Designing a minibinder against a DUF2442 domain-containing protein

The target is a DUF2442 domain-containing protein from the PVC group of bacteria.

Target sequence: MNYDVVTVEHVDGLRLKLSFADGASGEVDFKPFIDKGGVFSVLLDVEQFKLYSIDPDWNTITWNDGELDIAPETLYFEATGAWPNKEQILNVAETPPEYGSSSSK

Starting binder: GPPLRLNILMPVNGRMVELNGPTEDDARRQFLSMSEADVVEIARQFAAQGLKPRSRKGIVLRLAIEAVRELRARRAQ

The two are predicted to dock like this:
Amino acid sequence: MNYDVVTVEHVDGLRLKLSFADGASGEVDFKPFIDKGGVFSVLLDVEQFKLYSIDPDWNTITWNDGELDIAPETLYFEATGAWPNKEQILNVAETPPEYGSSSSK
Amino acid sequence: GPPLRLNILMPVNGRMVELNGPTEDDARRQFLSMSEADVVEIARQFAAQGLKPRSRKGIVLRLAIEAVRELRARRAQ
């Protein structure tokens, strides 16, 4: 997807600099996402926050052994100020049945 | 139920949603508590990614599709 995360660099605190497959880039302050008292609040510890990686399945940032993900569209918006183009998203009713059927083989 | 160990922040129909799935049953239960329109949007977002069926996110897609079918069945009653 054009909003896939390609590179991630730690800036300081809870901020990362991101680049995307379409060539866009920007810095994201993750404190608003993390500082909500939920499961993501473990990342208020900067040493845990710095242990990010790129999830190969979704091409977005993930933490805690793949347990904590943020959608790449969210990251694109926060980094660039614009939502990505989403015209490539398929209608669920038109999606081939391999995701919705146990008999796909 | 089977472990999933996945929590996701994602945009759904103009709102930021946190999906919490320590297990598959937890994720399924959350989807069934949501509107059909929101779960359809979640399924659309994951379907666009070409996910491996047995990955954590591939499992979430399957659970979302199953939940849409169940919510539609409940509405038809």

Nothing here is measured in a lab: every structure, and the effect of every mutation, is a computed prediction.

1. With glutamine in place of binder Ala47 and histidine in place of Gln49, the predicted interaction gains strength over the starting design. Both sit in helix 2. Ala47 has no steady contact, and glutamine only grazes target Val92. Gln49 hydrogen-bonds to target Tyr3 and rests on Trp58, whereas histidine packs against both rings and hydrogen-bonds to Trp58. A flat ring plausibly suits these aromatic neighbours, but neither mutation is tested alone. Both are kept, and this mutant becomes the parent, the best design so far.

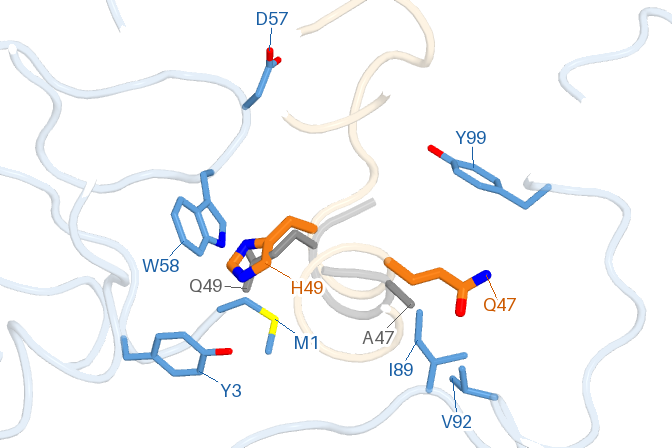
Histidine in place of Gln49 and glutamine in place of Ala47, with old side chains gray, new ones orange and target residues, including Tyr3, Trp58 and Val92, blue. Throughout, dashed lines are the polar contacts of just the one model drawn; only those that persist from model to model count as bonds in the text.

2. Carrying methionine in place of both Arg5 and Arg72, the binder is predicted to be weaker than the parent. In strand 1, Met5 still lies against target Glu67 but cannot form arginine's salt bridge. In helix 3, Arg72 packs on target Ala93, which methionine hardly reaches. Either loss could be responsible, and both arginines stay.

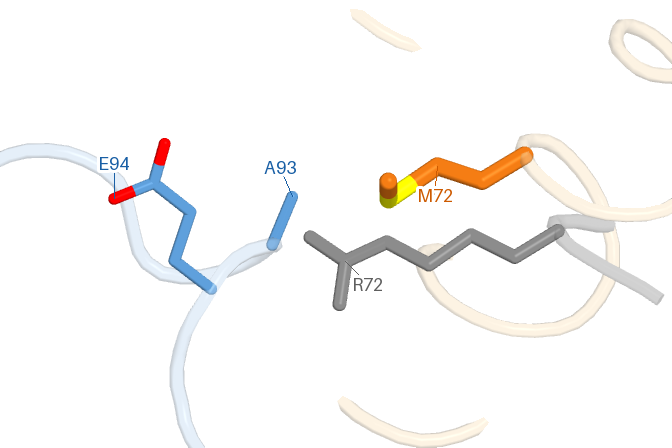
Methionine in place of binder Arg72, with target Ala93 and Glu94.

3. Arginine in place of Met10 is expected to leave the binder holding the target far less tightly. This strand 1 methionine only brushes target Ala71 and Thr74. The mutant has no reliable modelled placement, so there are no new contacts to examine. Perhaps the site cannot accommodate a long, charged side chain. The parent stands.

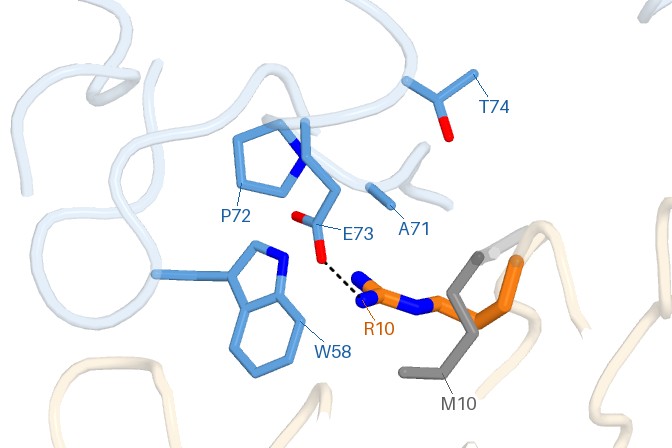
Arginine in place of binder Met10, with target Ala71, Thr74 and their neighbours.

4. Next is tryptophan in place of Val40, and predicted affinity is about the same. From helix 2, valine just reaches target Val92, while the large indole ring lies against Val92, Thr95, Pro97 and Tyr99. More contact need not mean a better design, and this stretch near the target's C-terminus may offer little grip. Valine is retained.

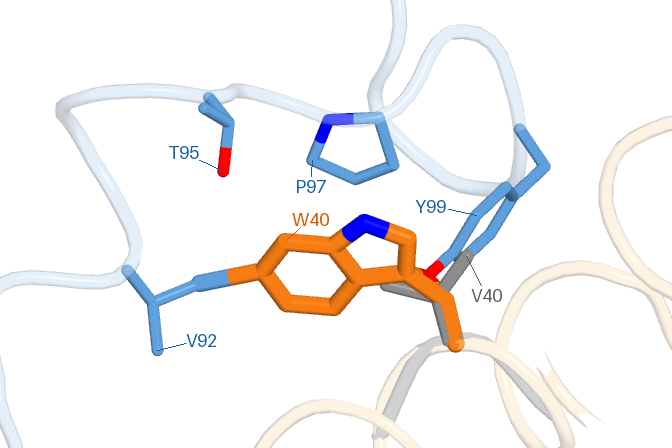
Tryptophan in place of binder Val40, the old binder laid onto the new pose, with target Val92, Thr95, Pro97 and Tyr99.

5. The mutant with asparagine in place of Pro53 and glutamate in place of Ser55 loses strength against the parent in the prediction. In this binder loop, Asn53 gains a faint contact with target Asp57, and Glu55 loses the one serine had. Binder Arg56 also gives up its hydrogen bond to the backbone of target Gly66. A loosened loop or an extra negative charge near an acidic surface could be the cause. Neither mutation is kept.

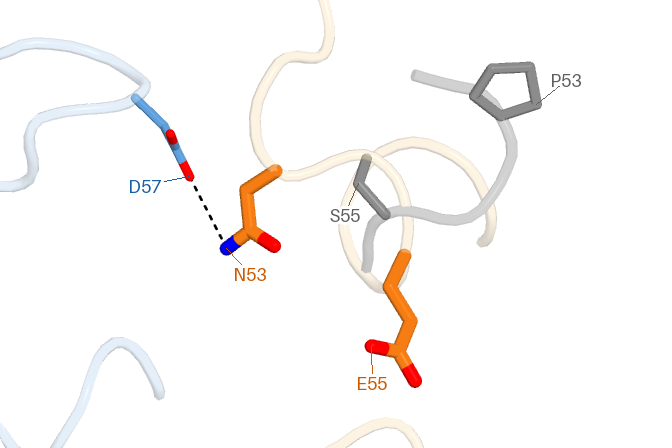
Asparagine in place of Pro53 and glutamate in place of Ser55, the old binder laid onto the new pose, with target Asp57.

6. Carrying arginine in place of Glu18 and histidine in place of Gln47, the binder is predicted to be much weaker. In the parent, Glu18 in strand 2 skims target Val39, and Gln47 skims target Val92. The mutant cannot be placed on the target with confidence. Such light contacts do not explain so large a drop, and the pair is discarded.

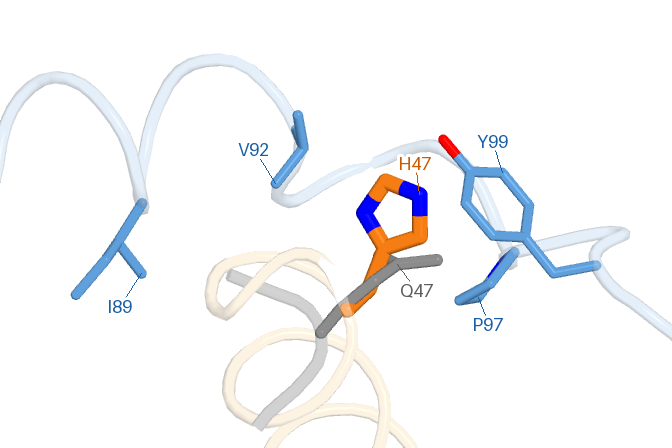
Histidine in place of binder Gln47, with target Ile89, Val92, Pro97 and Tyr99.

7. Lysine in place of Arg5, together with aspartate in place of Lys57, is expected to leave binding far looser. Lys5 preserves the packing and salt bridge with target Glu67. Lys57, in helix 3, bridges target Asp55 and Asp69 and leans on Trp58; aspartate instead brings a negative charge close to both carboxylates. The binder shifts, and its Arg56 pairs with target Asp69. Repulsion is the likeliest cause, although the mutations are not separated. The parent is unchanged.

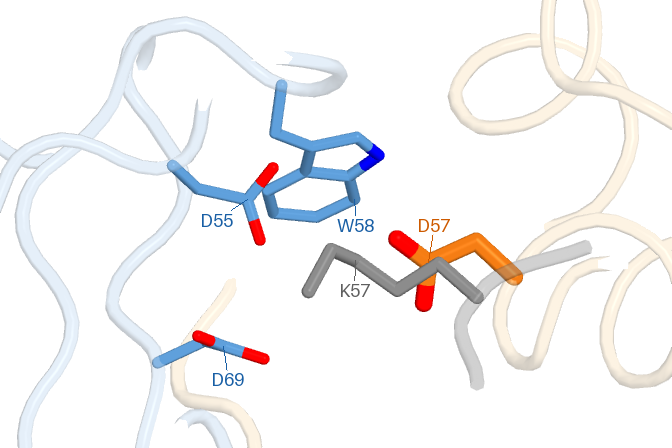
Aspartate in place of binder Lys57, with target Asp55, Trp58 and Asp69.

8. With aspartate in place of Asn20, predicted affinity falls steeply. This strand 2 asparagine lightly touches target Val39, and aspartate has no steady contact. Elsewhere, binder Asn7 and Arg56 lose their hydrogen bonds to the backbone of target Glu67 and Gly66, respectively. The two side chains are nearly the same shape, so the new charge or altered hydrogen bonding may unsettle the neighbouring interface. Asparagine stays.

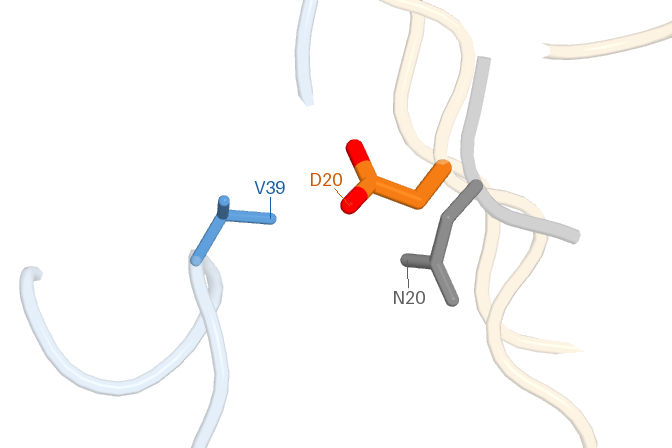
Aspartate in place of binder Asn20, with target Val39.

9. The modelled interaction loses strength with proline in place of Glu18. The slight contact with target Val39 disappears, as does the packing of binder Leu51 on target Asp57. Proline has no backbone NH and fits poorly in most strands, so distortion of strand 2 may matter more than the missing contact. It is not carried forward.

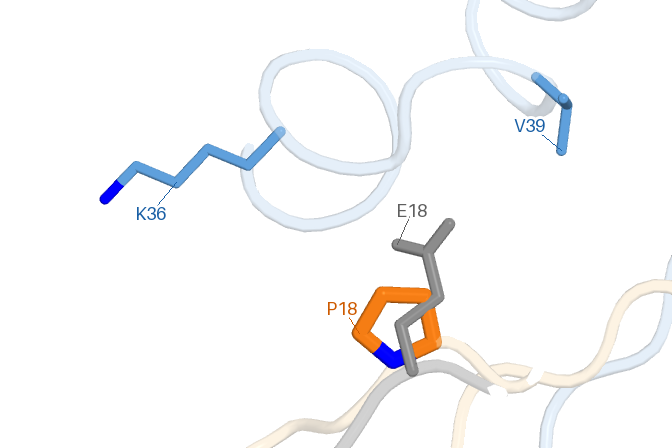
Proline in place of binder Glu18, with target Lys36 and Val39.

10. Carrying arginine in place of Leu9, the binder is predicted to be weaker than the parent. From strand 1, leucine nestles among target Phe33, Phe40 and Ile70. Arginine keeps the main-chain hydrogen bonds to target Asp69 and Ala71 and adds bonds to the backbone of Phe33 and Gly37, but packs only on Phe40. The polar bonds apparently do not repay the lost hydrophobic fit, and leucine remains.

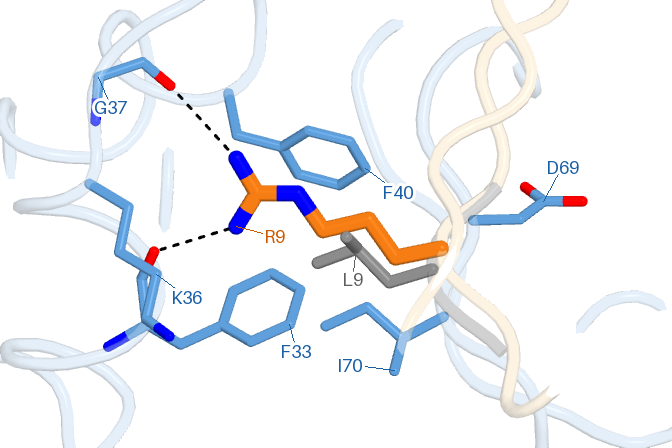
Arginine in place of binder Leu9, with target Phe33, Gly37, Phe40 and Ile70.

11. Arginine in place of Pro11 is expected to leave the binder holding the target far more tightly. At this strand 1 position, proline packs only on target Trp83. Arginine lies along target Thr74, Phe77 and Trp83, forms a salt bridge with Glu78, and hydrogen-bonds to Thr74 through its backbone. It plausibly supplies three things at once: a nonpolar stem for the rings, a positive tip for the acid, and the backbone NH that proline lacks. Binder Met10 also settles onto target Ala71. This mutant becomes the parent.

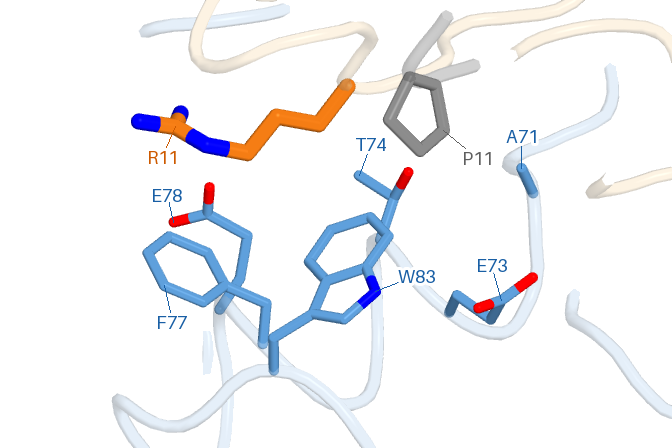
Arginine in place of binder Pro11, with target Thr74, Phe77, Glu78 and Trp83.

12. With glutamate in place of Arg54, predicted affinity improves. Neither side chain at this loop position has a steady target contact, so direct contacts do not explain the result. Elsewhere, binder Ile8 gains packing on target Ala71, Met16 reaches target Glu78, and His49 hydrogen-bonds to target Glu73, while binder Arg44 loses its salt bridge to Glu73. The effect is presumably indirect. Glu54 joins the parent.

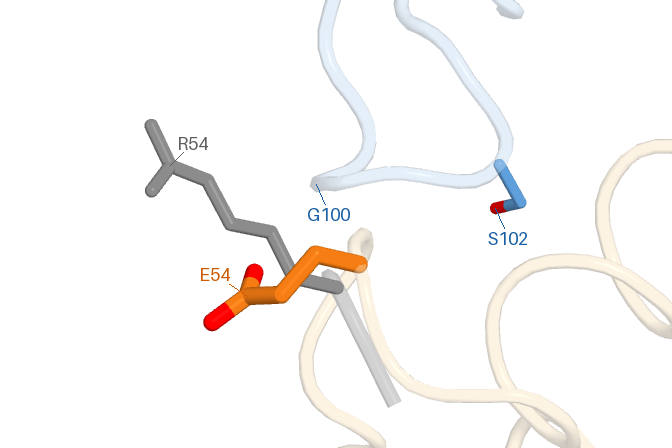
Glutamate in place of binder Arg54, with target Gly100 and Ser102.

13. The mutant with glutamate in place of Arg69 roughly keeps the parent's predicted strength. In helix 3, arginine makes only glancing contact with target Ala93, and glutamate makes no steady contact. Tolerance of a charge reversal suggests that this position contributes little. Arg69 is left as it is.

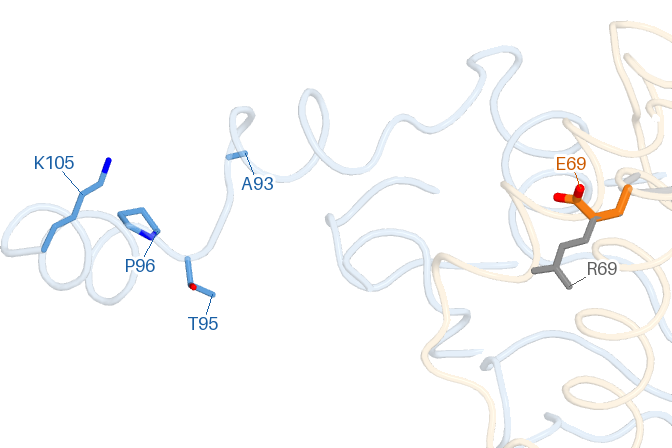
Glutamate in place of binder Arg69, with target Ala93, Thr95, Pro96 and Lys105.

14. Carrying histidine in place of Asn7, the binder is predicted to be much the same as the parent. Both residues pack on target Val39, Phe40 and Leu68 and tie strand 1 to target Glu67 and Asp69 through main-chain hydrogen bonds. Histidine lacks asparagine's side-chain bond to the Glu67 backbone, so that bond appears dispensable when the rest is preserved. The parent keeps Asn7.

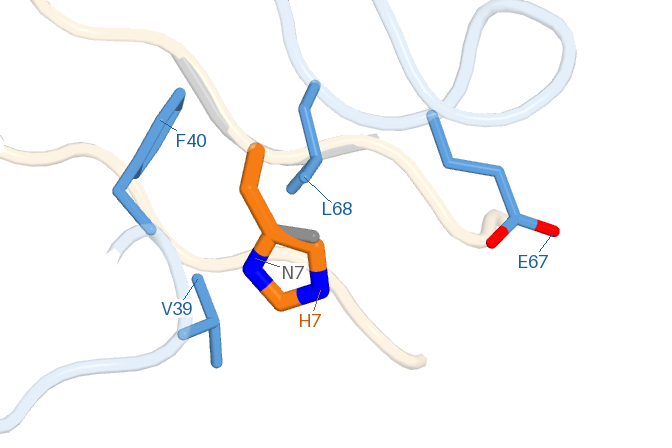
Histidine in place of binder Asn7, with target Val39, Phe40, Glu67 and Leu68.

15. Phenylalanine in place of Leu61 is expected to leave binding about as tight. Neither residue touches the target steadily from this helix 3 position, so the added ring seems to have nothing to engage. Binder His49 trades its hydrogen bond with target Glu73 for one with Tyr3, without evident net effect. The mutation is not adopted.

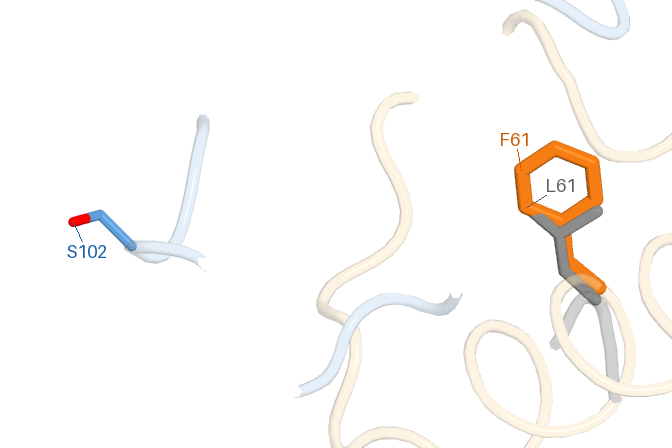
Phenylalanine in place of binder Leu61, with target Ser102.

16. With arginine in place of both His49 and Glu66, predicted affinity worsens. Histidine fits against target Tyr3, Trp58 and Pro72 and hydrogen-bonds to Glu73. Arg49 retains only Trp58 of these, turning to target Met1 and a salt bridge with Asp4. Position 66, in helix 3, has no steady contact either way. Losing the compact ring is the more visible explanation, but an indirect effect of Arg66 cannot be excluded. Both are dropped.

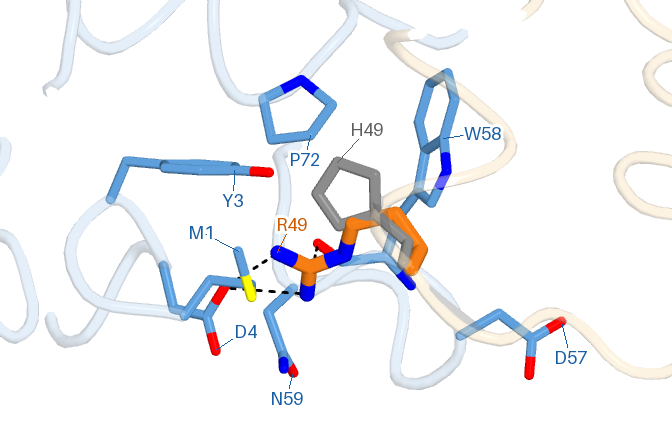
Arginine in place of binder His49, with target Met1, Tyr3, Asp4, Trp58 and Pro72.

17. The modelled interaction loses strength with phenylalanine in place of Ile8. From strand 1, isoleucine packs against target Trp58, Asp69 and Ala71, whereas phenylalanine keeps only Asp69. The larger, rigid ring seems to fit this spot less well than a branched aliphatic side chain. Isoleucine stays.

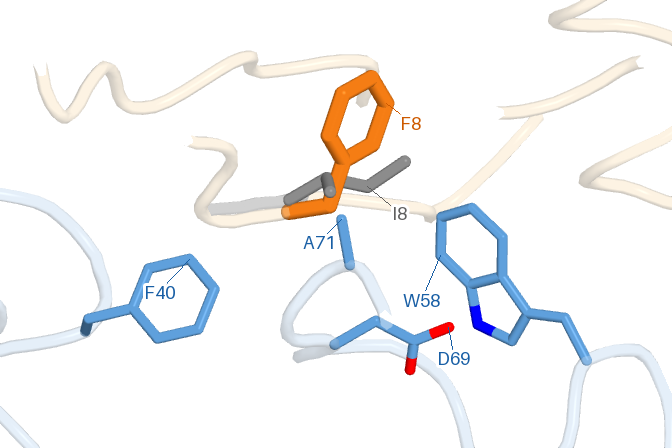
Phenylalanine in place of binder Ile8, with target Phe40, Trp58, Asp69 and Ala71.

The best design overall is mutant 12, which carries Arg11, Gln47, His49 and Glu54. It has a confidently modelled interface and is predicted to bind far better than the starting design.

Final binder: GPPLRLNILMRVNGRMVELNGPTEDDARRQFLSMSEADVVEIARQFQAHGLKPESRKGIVLRLAIEAVRELRARRAQ

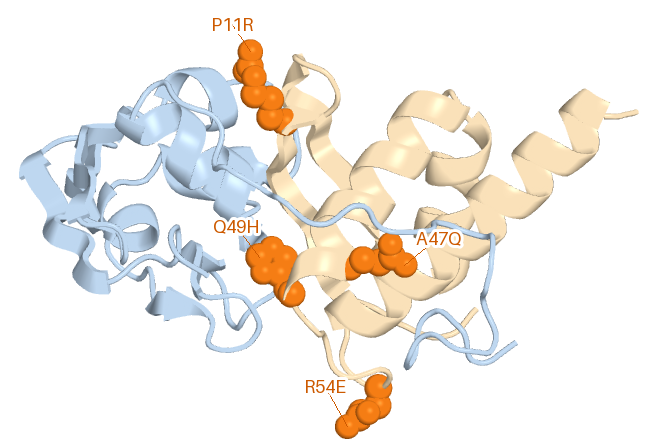
The whole final complex, target pale blue and binder pale orange, with side chains that differ from the start as orange spheres.

For this target, the predictions favor a binder strand whose backbone, at positions 7 and 9, pairs with target Glu67, Asp69 and Ala71. Along that strand they favor asparagine or histidine at 7, isoleucine at 8 against target Trp58, leucine at 9 against target Phe40 and Ile70, and methionine at 10. The clearest gain comes from arginine at 11, which meets target Thr74, Phe77, Glu78 and Trp83.

Around the strand, they appear to favor positive charge at binder 5 for target Glu67, lysine at 57 for target Asp55 and Asp69, and histidine at 49 beside target Tyr3 and Trp58, though this evidence comes from paired mutations. Glutamate at 54 helps for no clear reason, and the mutations tried at 40, 61 and 69 make little difference.

The predictions disfavor phenylalanine at binder 8, arginine at 9 or 10, proline at 11 or 18, aspartate at 20, and probably negative charge at 57. Much of this target surface is acidic, but added positive charge is favored only where the side chain also fits its surroundings.